Designing a minibinder against Spx

A binder at this site on Spx, a transcriptional regulator from Bacillaceae, has to cover exposed hydrophobic side chains without stranding the polar groups among them. Nonpolar surfaces need a close fit, while amides and charges need partners to replace the water they lose. All structures and outcomes here are computed: a structure prediction model, rather than an assay, judges each mutant.

Target sequence: MNQWVLYGKRGNPAFDIMKAWMVNNGMPYEGRSIYDVKRADVEQLAALAGDARKLVYPDAFSFSMINPQRQTEKGQISIIQDGNLSQEEIVDKIMDFPSLLITPLLTDGKRLIIGYDLETLVNTFRFVKVKDVTMA

Starting design, 86 residues: SKRKLIKAVFKEAKKNPGKAVELIKDLIKKLKVNVNKEIKFAFKYLKDALKKGDKDQALLAIRSLEYRIVKALFGEGYEDYWEDDD

In silico complex, binder last:
Amino acid sequence: MNQWVLYGKRGNPAFDIMKAWMVNNGMPYEGRSIYDVKRADVEQLAALAGDARKLVYPDAFSFSMINPQRQTEKGQISIIQDGNLSQEEIVDKIMDFPSLLITPLLTDGKRLIIGYDLETLVNTFRFVKVKDVTMA
Amino acid sequence: SKRKLIKAVFKEAKKNPGKAVELIKDLIKKLKVNVNKEIKFAFKYLKDALKKGDKDQALLAIRSLEYRIVKALFGEGYEDYWEDDD
Repeated sequence: MNQWVLYGKRGNPAFDIMKAWMVNNGMPYEGRSIYDVKRADVEQLAALAGDARKLVYPDAFSFSMINPQRQTEKGQISIIQDGNLSQEEIVDKIMDFPSLLITPLLTDGKRLIIGYDLETLVNTFRFVKVKDVTMA
Repeated sequence: SKRKLIKAVFKEAKKNPGKAVELIKDLIKKLKVNVNKEIKFAFKYLKDALKKGDKDQALLAIRSLEYRIVKALFGEGYEDYWEDDD
């Protein structure tokens, strides 16, 4: 079984809730800060998503709901989503402004779940559970 | 204030998950929260947890409801709800 990696940021409630979901379902994972991502990690995520635009908040409103004090990054959203940037250029902007990434992001190198979506988690993993009574 | 009411309701719901559906539905009604697909699914997940006696699932569903309700109500003030005043 591949190692689960969960990207997020400290204090983000969606990241915290998703960590709890992983623990409740016996799914070991490595937590990583989006601020510590390497370019290769972002490129992997973009490849799994099929388009780096999918890793970025879809509009300024959605971004502001999570990141209310990041005004510089807010301006980048329309440039990325509405512009004609190459995949490499989008990755460049993510490396400059990691907060553009939708968090949490969960991957095992083959699958990618973007954002906290309880229904998707439940449906995706209903047959993958590991029973582990040692976690209490 | 809305913030204090929401925190008080969710504190009680986490303390007493058996009452959580009632408490949170009353909160939604009082604050006129627009119930979307994510809120509906989180209620379903909570009810399932209560039926099968899964306290960990119940608490996670309650946290999911808090997240979704706060997100629906506060928009740009969303992150301020979760931060402490230290």

Mutations are always in the binder, and each mutant is compared with its parent, the best design so far.

1. Would p.Tyr78Leu, p.Asp80Gln and p.Trp82Leu tighten or loosen the grip on the target? Loosen it greatly, the model predicts. In the parent's fifth helix, Tyr78 rests on target Ile66 and Trp82 on target Pro13, while Asp80 has no lasting contact. The mutant has no reliable placement. Leucines may be too small to replace these rings, though the three changes cannot be separated.

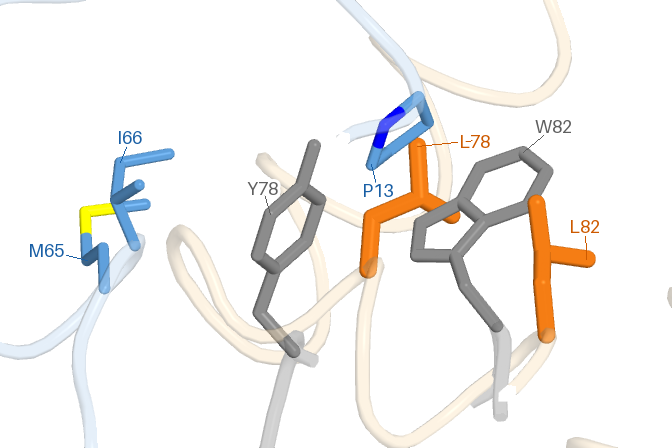
p.Tyr78Leu and p.Trp82Leu, overlaid on the parent's pose near target Pro13, Met65 and Ile66, with old side chains gray, new ones orange and target residues blue. In every panel, a dashed line is a polar contact in that particular model; some don't hold up in repeat predictions, and the text doesn't count them.

2. How would p.Tyr45Leu and p.Lys71Tyr change the interaction? They are predicted to weaken it sharply. Leu45, in the third helix, still meets target Leu118 and Val122, but only leans on target Trp21, where tyrosine made a hydrogen bond. Tyr71, in the fourth helix, touches target Met65 as lysine did. The binder shifts, gaining contacts around target Trp21 and Asn24 but losing others, including Ser64's packing on target Tyr116. The missing hydroxyl at 45 may contribute.

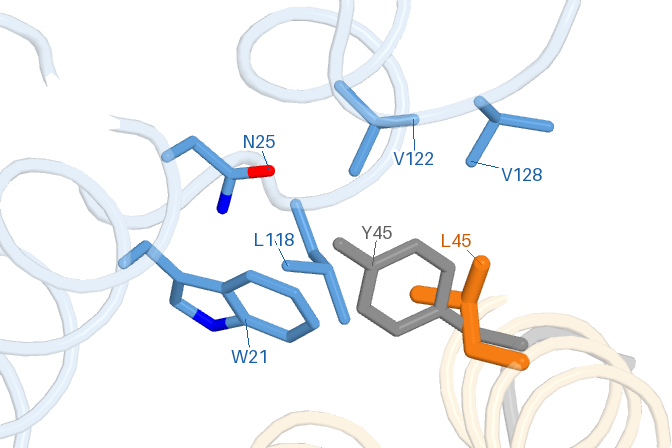
p.Tyr45Leu beside target Trp21, Leu118 and Val122.

3. Are p.Phe41Leu and p.Lys71Glu bad news for binding? Yes, the prediction is very bad news. The parent's Phe41, in the third helix, covers target Leu118, Glu119 and Val122, and Lys71 lies against target Met65. No dependable complex emerges, and either the lost ring or the reversed charge could be responsible.

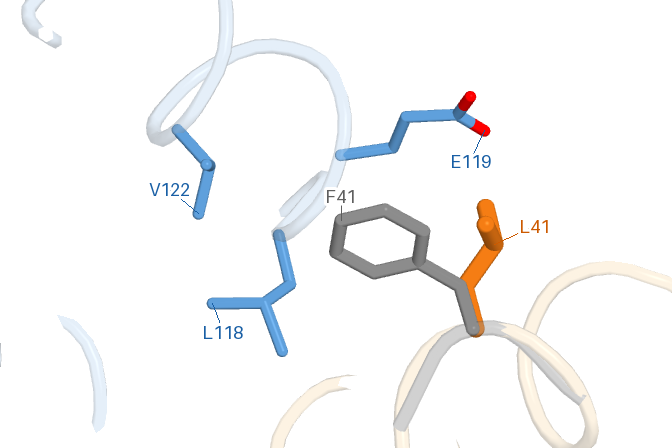
p.Phe41Leu, overlaid on the parent's pose near target Leu118, Glu119 and Val122.

4. Would p.Phe41Met and p.Leu60Met tighten or loosen the grip? The predicted grip is far looser. Besides Phe41, this replaces the fourth-helix leucine that sits on target Ala20 and Trp21, and the model cannot settle on a pose. Methionine is hydrophobic but flexible, so these patches may need a more definite shape.

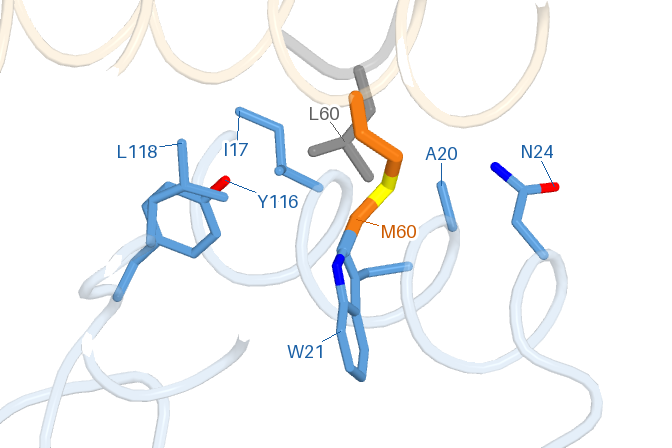
p.Leu60Met beside target Ala20, Trp21 and Asn24.

5. How would p.Phe41Lys and p.Glu83Asp change the interaction? They would weaken it greatly, by prediction. Binder Glu83 has no steady partner, so suspicion falls on position 41. Lysine could in principle pair with target Glu119, but it offers target Leu118 and Val122 no broad nonpolar face. The mutant's position is left uncertain.

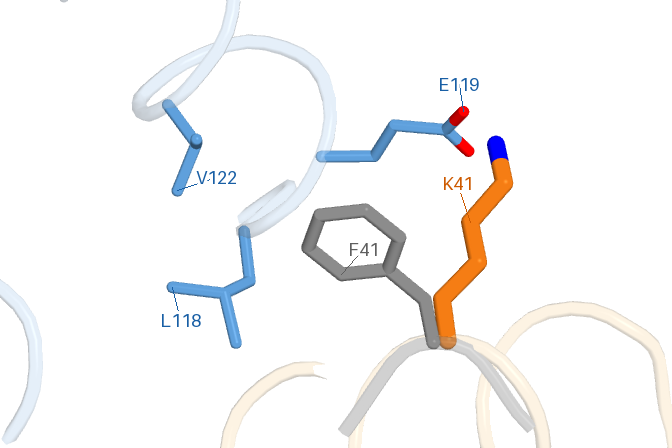
p.Phe41Lys, overlaid on the parent's pose near target Leu118, Glu119 and Val122.

6. Do p.Phe41Val and p.Tyr67Leu spell trouble for binding? Yes, serious trouble in the model. The parent's Tyr67, in the fourth helix, spans target Pro13, Ala14, Ile17 and Tyr116. With both rings replaced by smaller side chains, no credible pose remains, plausibly because too little surface is covered.

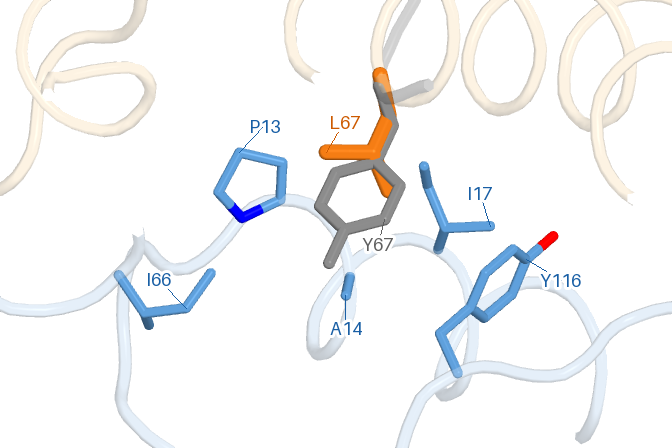
p.Tyr67Leu beside target Pro13, Ala14, Ile17 and Tyr116.

7. Would p.Ser64Tyr and p.Trp82Leu tighten or loosen the grip? Loosen it a great deal, as computed. Binder Ser64, in the fourth helix, sits against target Tyr116 and hydrogen-bonds to it. A tyrosine may not fit that space, but Trp82's ring on target Pro13 goes too, so the unresolved pose cannot be blamed on either alone.

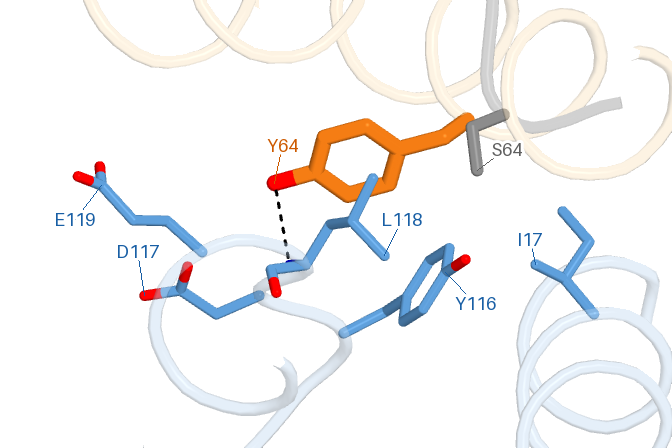
p.Ser64Tyr beside target Ile17, Tyr116 and Leu118.

8. How would p.Leu60Ile and p.Asp86Asn change the interaction? They are predicted to strengthen it, and this mutant becomes the parent. Ile60 keeps leucine's contacts with target Ala20 and Trp21 and adds target Asn24. Binder Tyr45 now packs against target Trp21, although Asp56 loses its backbone hydrogen bond to target Asn24. Terminal residue 86 has no steady contact in either form, so isoleucine's different branching is the likelier explanation.

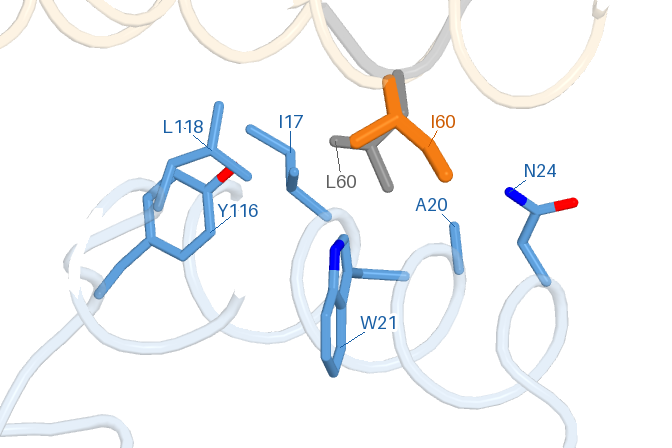
p.Leu60Ile beside target Ala20, Trp21 and Asn24.

9. Are p.Lys37Glu, p.Ile60Asp and p.Trp82Leu bad news for binding? Yes, the modelled loss is large. The parent's Lys37, in the third helix, forms a salt bridge with target Glu119, which glutamate would repel. Asp60 would bring a charge to target Ala20 and Trp21, and target Pro13 loses its tryptophan partner. Any of these could explain why the binder cannot be placed.

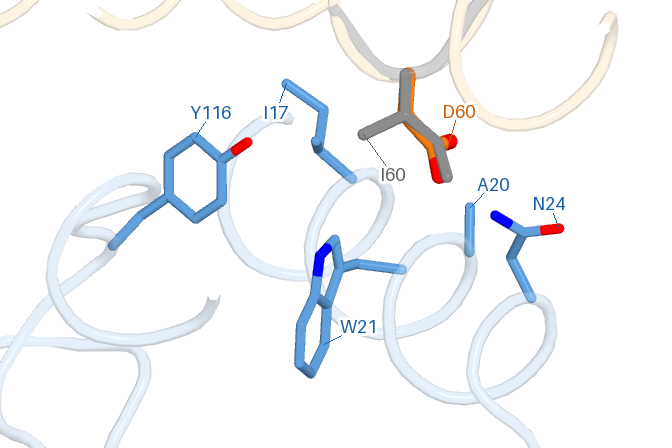
p.Ile60Asp, overlaid on the parent's pose near target Ala20, Trp21 and Asn24.

10. Would p.Ser64Leu and p.Tyr78Thr tighten or loosen the grip? The model expects a far looser hold and offers no trustworthy pose. Leucine cannot make serine's hydrogen bond to target Tyr116, and threonine is probably too short to cover target Met65 and Ile66 as this parent's Tyr78 does.

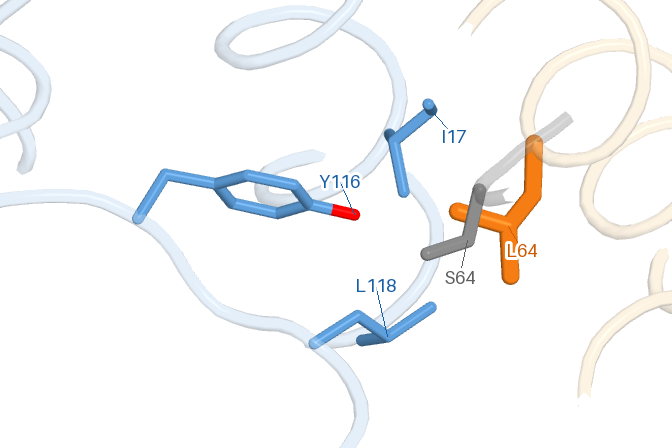
p.Ser64Leu beside target Ile17, Tyr116 and Leu118.

11. How would p.Phe41Tyr, p.Arg63Val and p.Tyr78Leu change the interaction? The prediction is a much weaker one, with no settled pose. Tyr41 retains a ring for target Leu118 and Val122, the mildest change chemically. Valine removes the long fourth-helix arginine lying on target Ile17, and leucine removes the ring over target Met65 and Ile66. Those two changes look more suspect.

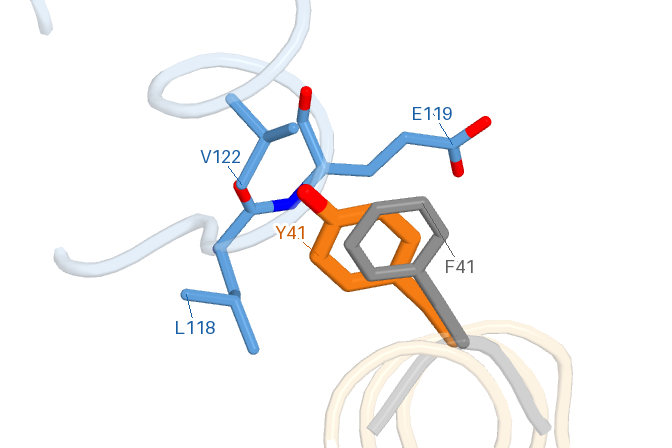
p.Phe41Tyr, overlaid on the parent's pose near target Leu118, Glu119 and Val122.

12. Do p.Phe41Trp and p.Arg68Gln hurt binding? Yes, predicted binding is weaker. Trp41 keeps the packing on target Leu118, Glu119 and Val122 and adds a hydrogen bond to Glu119. In the fourth helix, however, Gln68 only grazes target Tyr116, whose backbone accepted a hydrogen bond from the longer arginine. That loss may outweigh the gain.

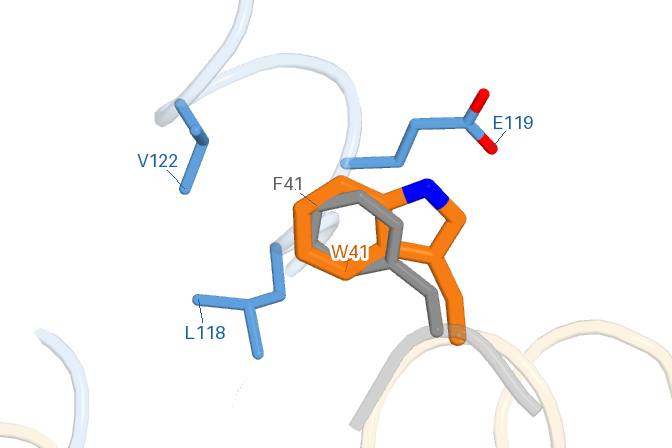
p.Phe41Trp beside target Leu118, Glu119 and Val122.

13. Would p.Glu38Lys and p.Gln57Asn tighten or loosen the grip? Tighten it, the model predicts, and both pass into the new parent. In the fourth helix, Gln57 only brushed target Asn24, whereas the shorter Asn57 hydrogen-bonds to target Asn25. Binder Asp56 regains its backbone bond to Asn24, while Tyr45 and Ile60 give up their added packing. Lys38, in the third helix, just reaches target Asp117, where glutamate had no steady contact. Better amide pairing and more compatible charge may both help.

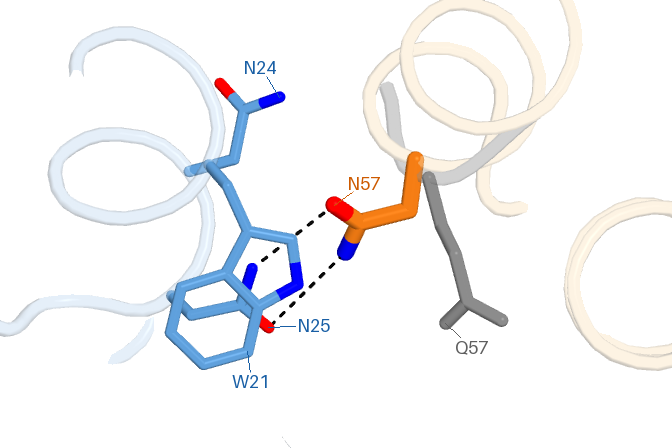
p.Gln57Asn beside target Trp21, Asn24 and Asn25.

14. How would p.Tyr45Asn and p.Tyr67Ile change the interaction? They are expected to weaken it severely, and the pose becomes unreliable. The parent's Tyr45 bonds to target Trp21 while covering Leu118 and Val122, and its Tyr67 covers target Ala14, Ile17 and Tyr116. Asparagine keeps polarity and isoleucine hydrophobicity, but neither has tyrosine's reach.

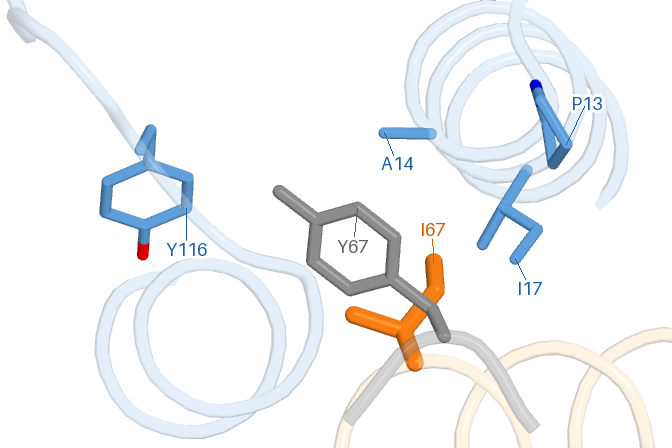
p.Tyr67Ile beside target Pro13, Ala14, Ile17 and Tyr116.

15. Are p.Tyr45Val and p.Ile60Phe bad news for binding? Yes, very bad in the prediction. Valine cannot hydrogen-bond to target Trp21, and phenylalanine may crowd the space by target Ala20 and Trp21 that isoleucine fills. With no convincing complex, both explanations remain inferences.

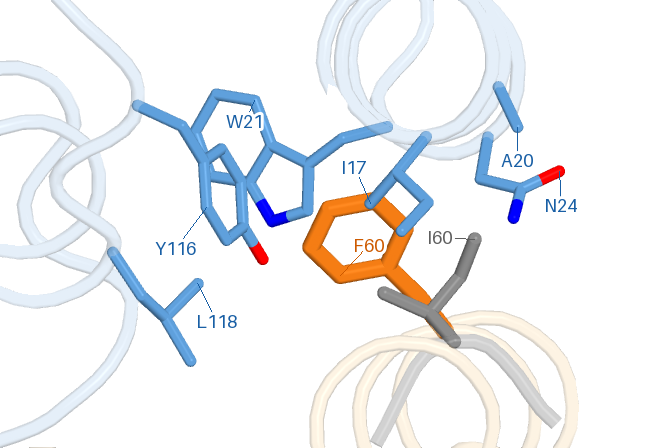
p.Ile60Phe beside target Ile17, Ala20 and Trp21.

16. Would p.Arg63Ile and p.Gly75Met tighten or loosen the grip? The computed grip loosens. Ile63 still meets target Ile17, and Met75, in the fifth helix, packs against target Met65, which glycine hardly touched. But the binder moves: Lys71 leaves target Met65, and Tyr78 leaves both Met65 and Ile66. The added bulk may displace useful neighbours.

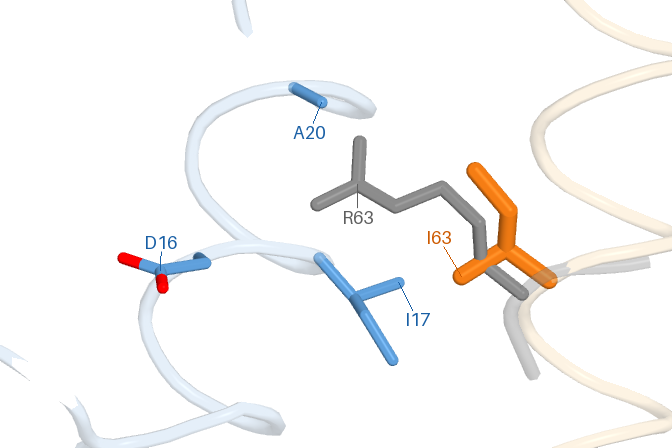
p.Arg63Ile beside target Asp16, Ile17 and Ala20.

17. How would p.Asp54Glu and p.Arg68Ala change the interaction? They would weaken it, the model says. Binder loop residue 54 makes no lasting contact either way. Ala68 loses arginine's hydrogen bond to the backbone of target Tyr116, the pose shifts, and Lys71 comes away from target Met65. Together with the Gln68 mutant, this suggests that arginine helps anchor the helix.

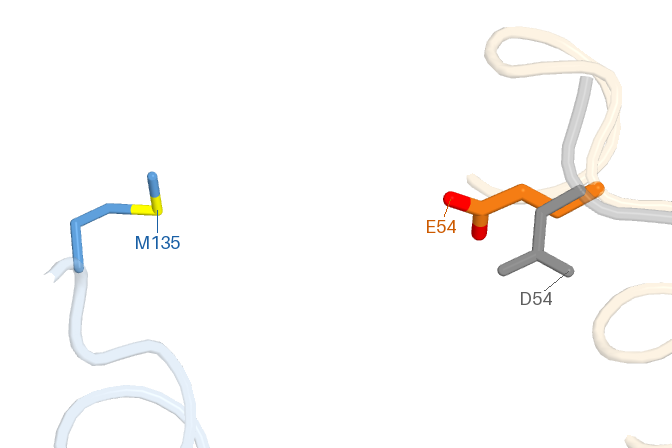
p.Asp54Glu with target Met135.

18. Do p.Phe41Tyr, p.Asp56Gly and p.Tyr78Phe spell trouble for binding? No, the prediction is good news, and all three are kept. Tyr41 preserves the packing on target Leu118, Glu119 and Val122, so tyrosine alone is unlikely to explain mutant 11. Phe78 holds target Met65 and Ile66 and adds Pro13. Gly56, in the fourth helix, loses the backbone bond to target Asn24, but Ile60 packs against that residue again. Broader packing may explain the gain, though no single mutation can claim it.

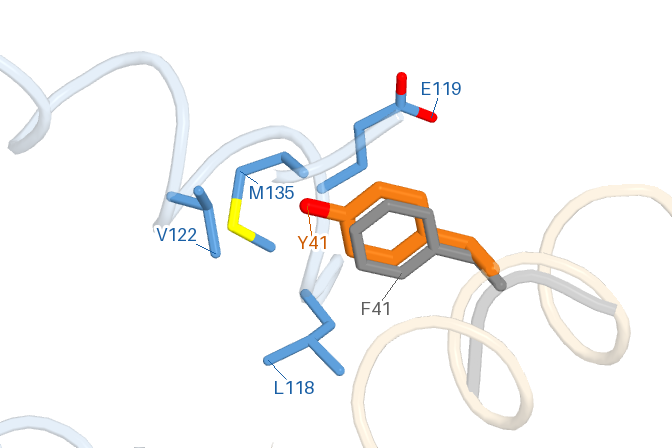
p.Phe41Tyr beside target Leu118, Glu119 and Val122.

Mutant 18 is the best design overall, with a confidently modelled interface and predicted binding far better than at the start. It carries p.Glu38Lys, p.Phe41Tyr, p.Asp56Gly, p.Gln57Asn, p.Leu60Ile, p.Tyr78Phe and p.Asp86Asn.

Final sequence: SKRKLIKAVFKEAKKNPGKAVELIKDLIKKLKVNVNKKIKYAFKYLKDALKKGDKGNALIAIRSLEYRIVKALFGEGFEDYWEDDN

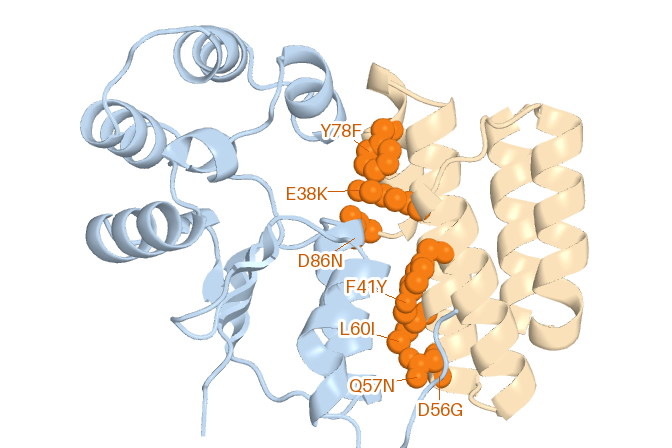
The final complex, with the target pale blue, the binder pale orange and side chains that differ from the start as orange spheres.

What does this target want from a binder? Every mutant combines changes, so the preferences are inferred, but the predictions favor aromatic rings across the hydrophobic surface. Tyrosine or phenylalanine at binder position 41 covers target Leu118 and Val122, and Tyr45 shares that patch while hydrogen-bonding to target Trp21. Tyr67 covers target Pro13, Ala14 and Ile17. Phe78 and Trp82 meet target Pro13, with Phe78 also reaching Met65 and Ile66.

Between the rings, the predictions favor a compact, branched isoleucine at 60 against target Ala20 and Trp21, and asparagine at 57 for target Asn24 and Asn25. A small Ser64 and a long Arg68 supply hydrogen bonds to target Tyr116, while Arg63 and Lys71 lie along target Ile17 and Met65. The predictions argue against swapping the rings for non-aromatic side chains, enlarging 64 or 75, shortening 68, placing methionine, phenylalanine or aspartate at 60, or setting an acid opposite target Glu119.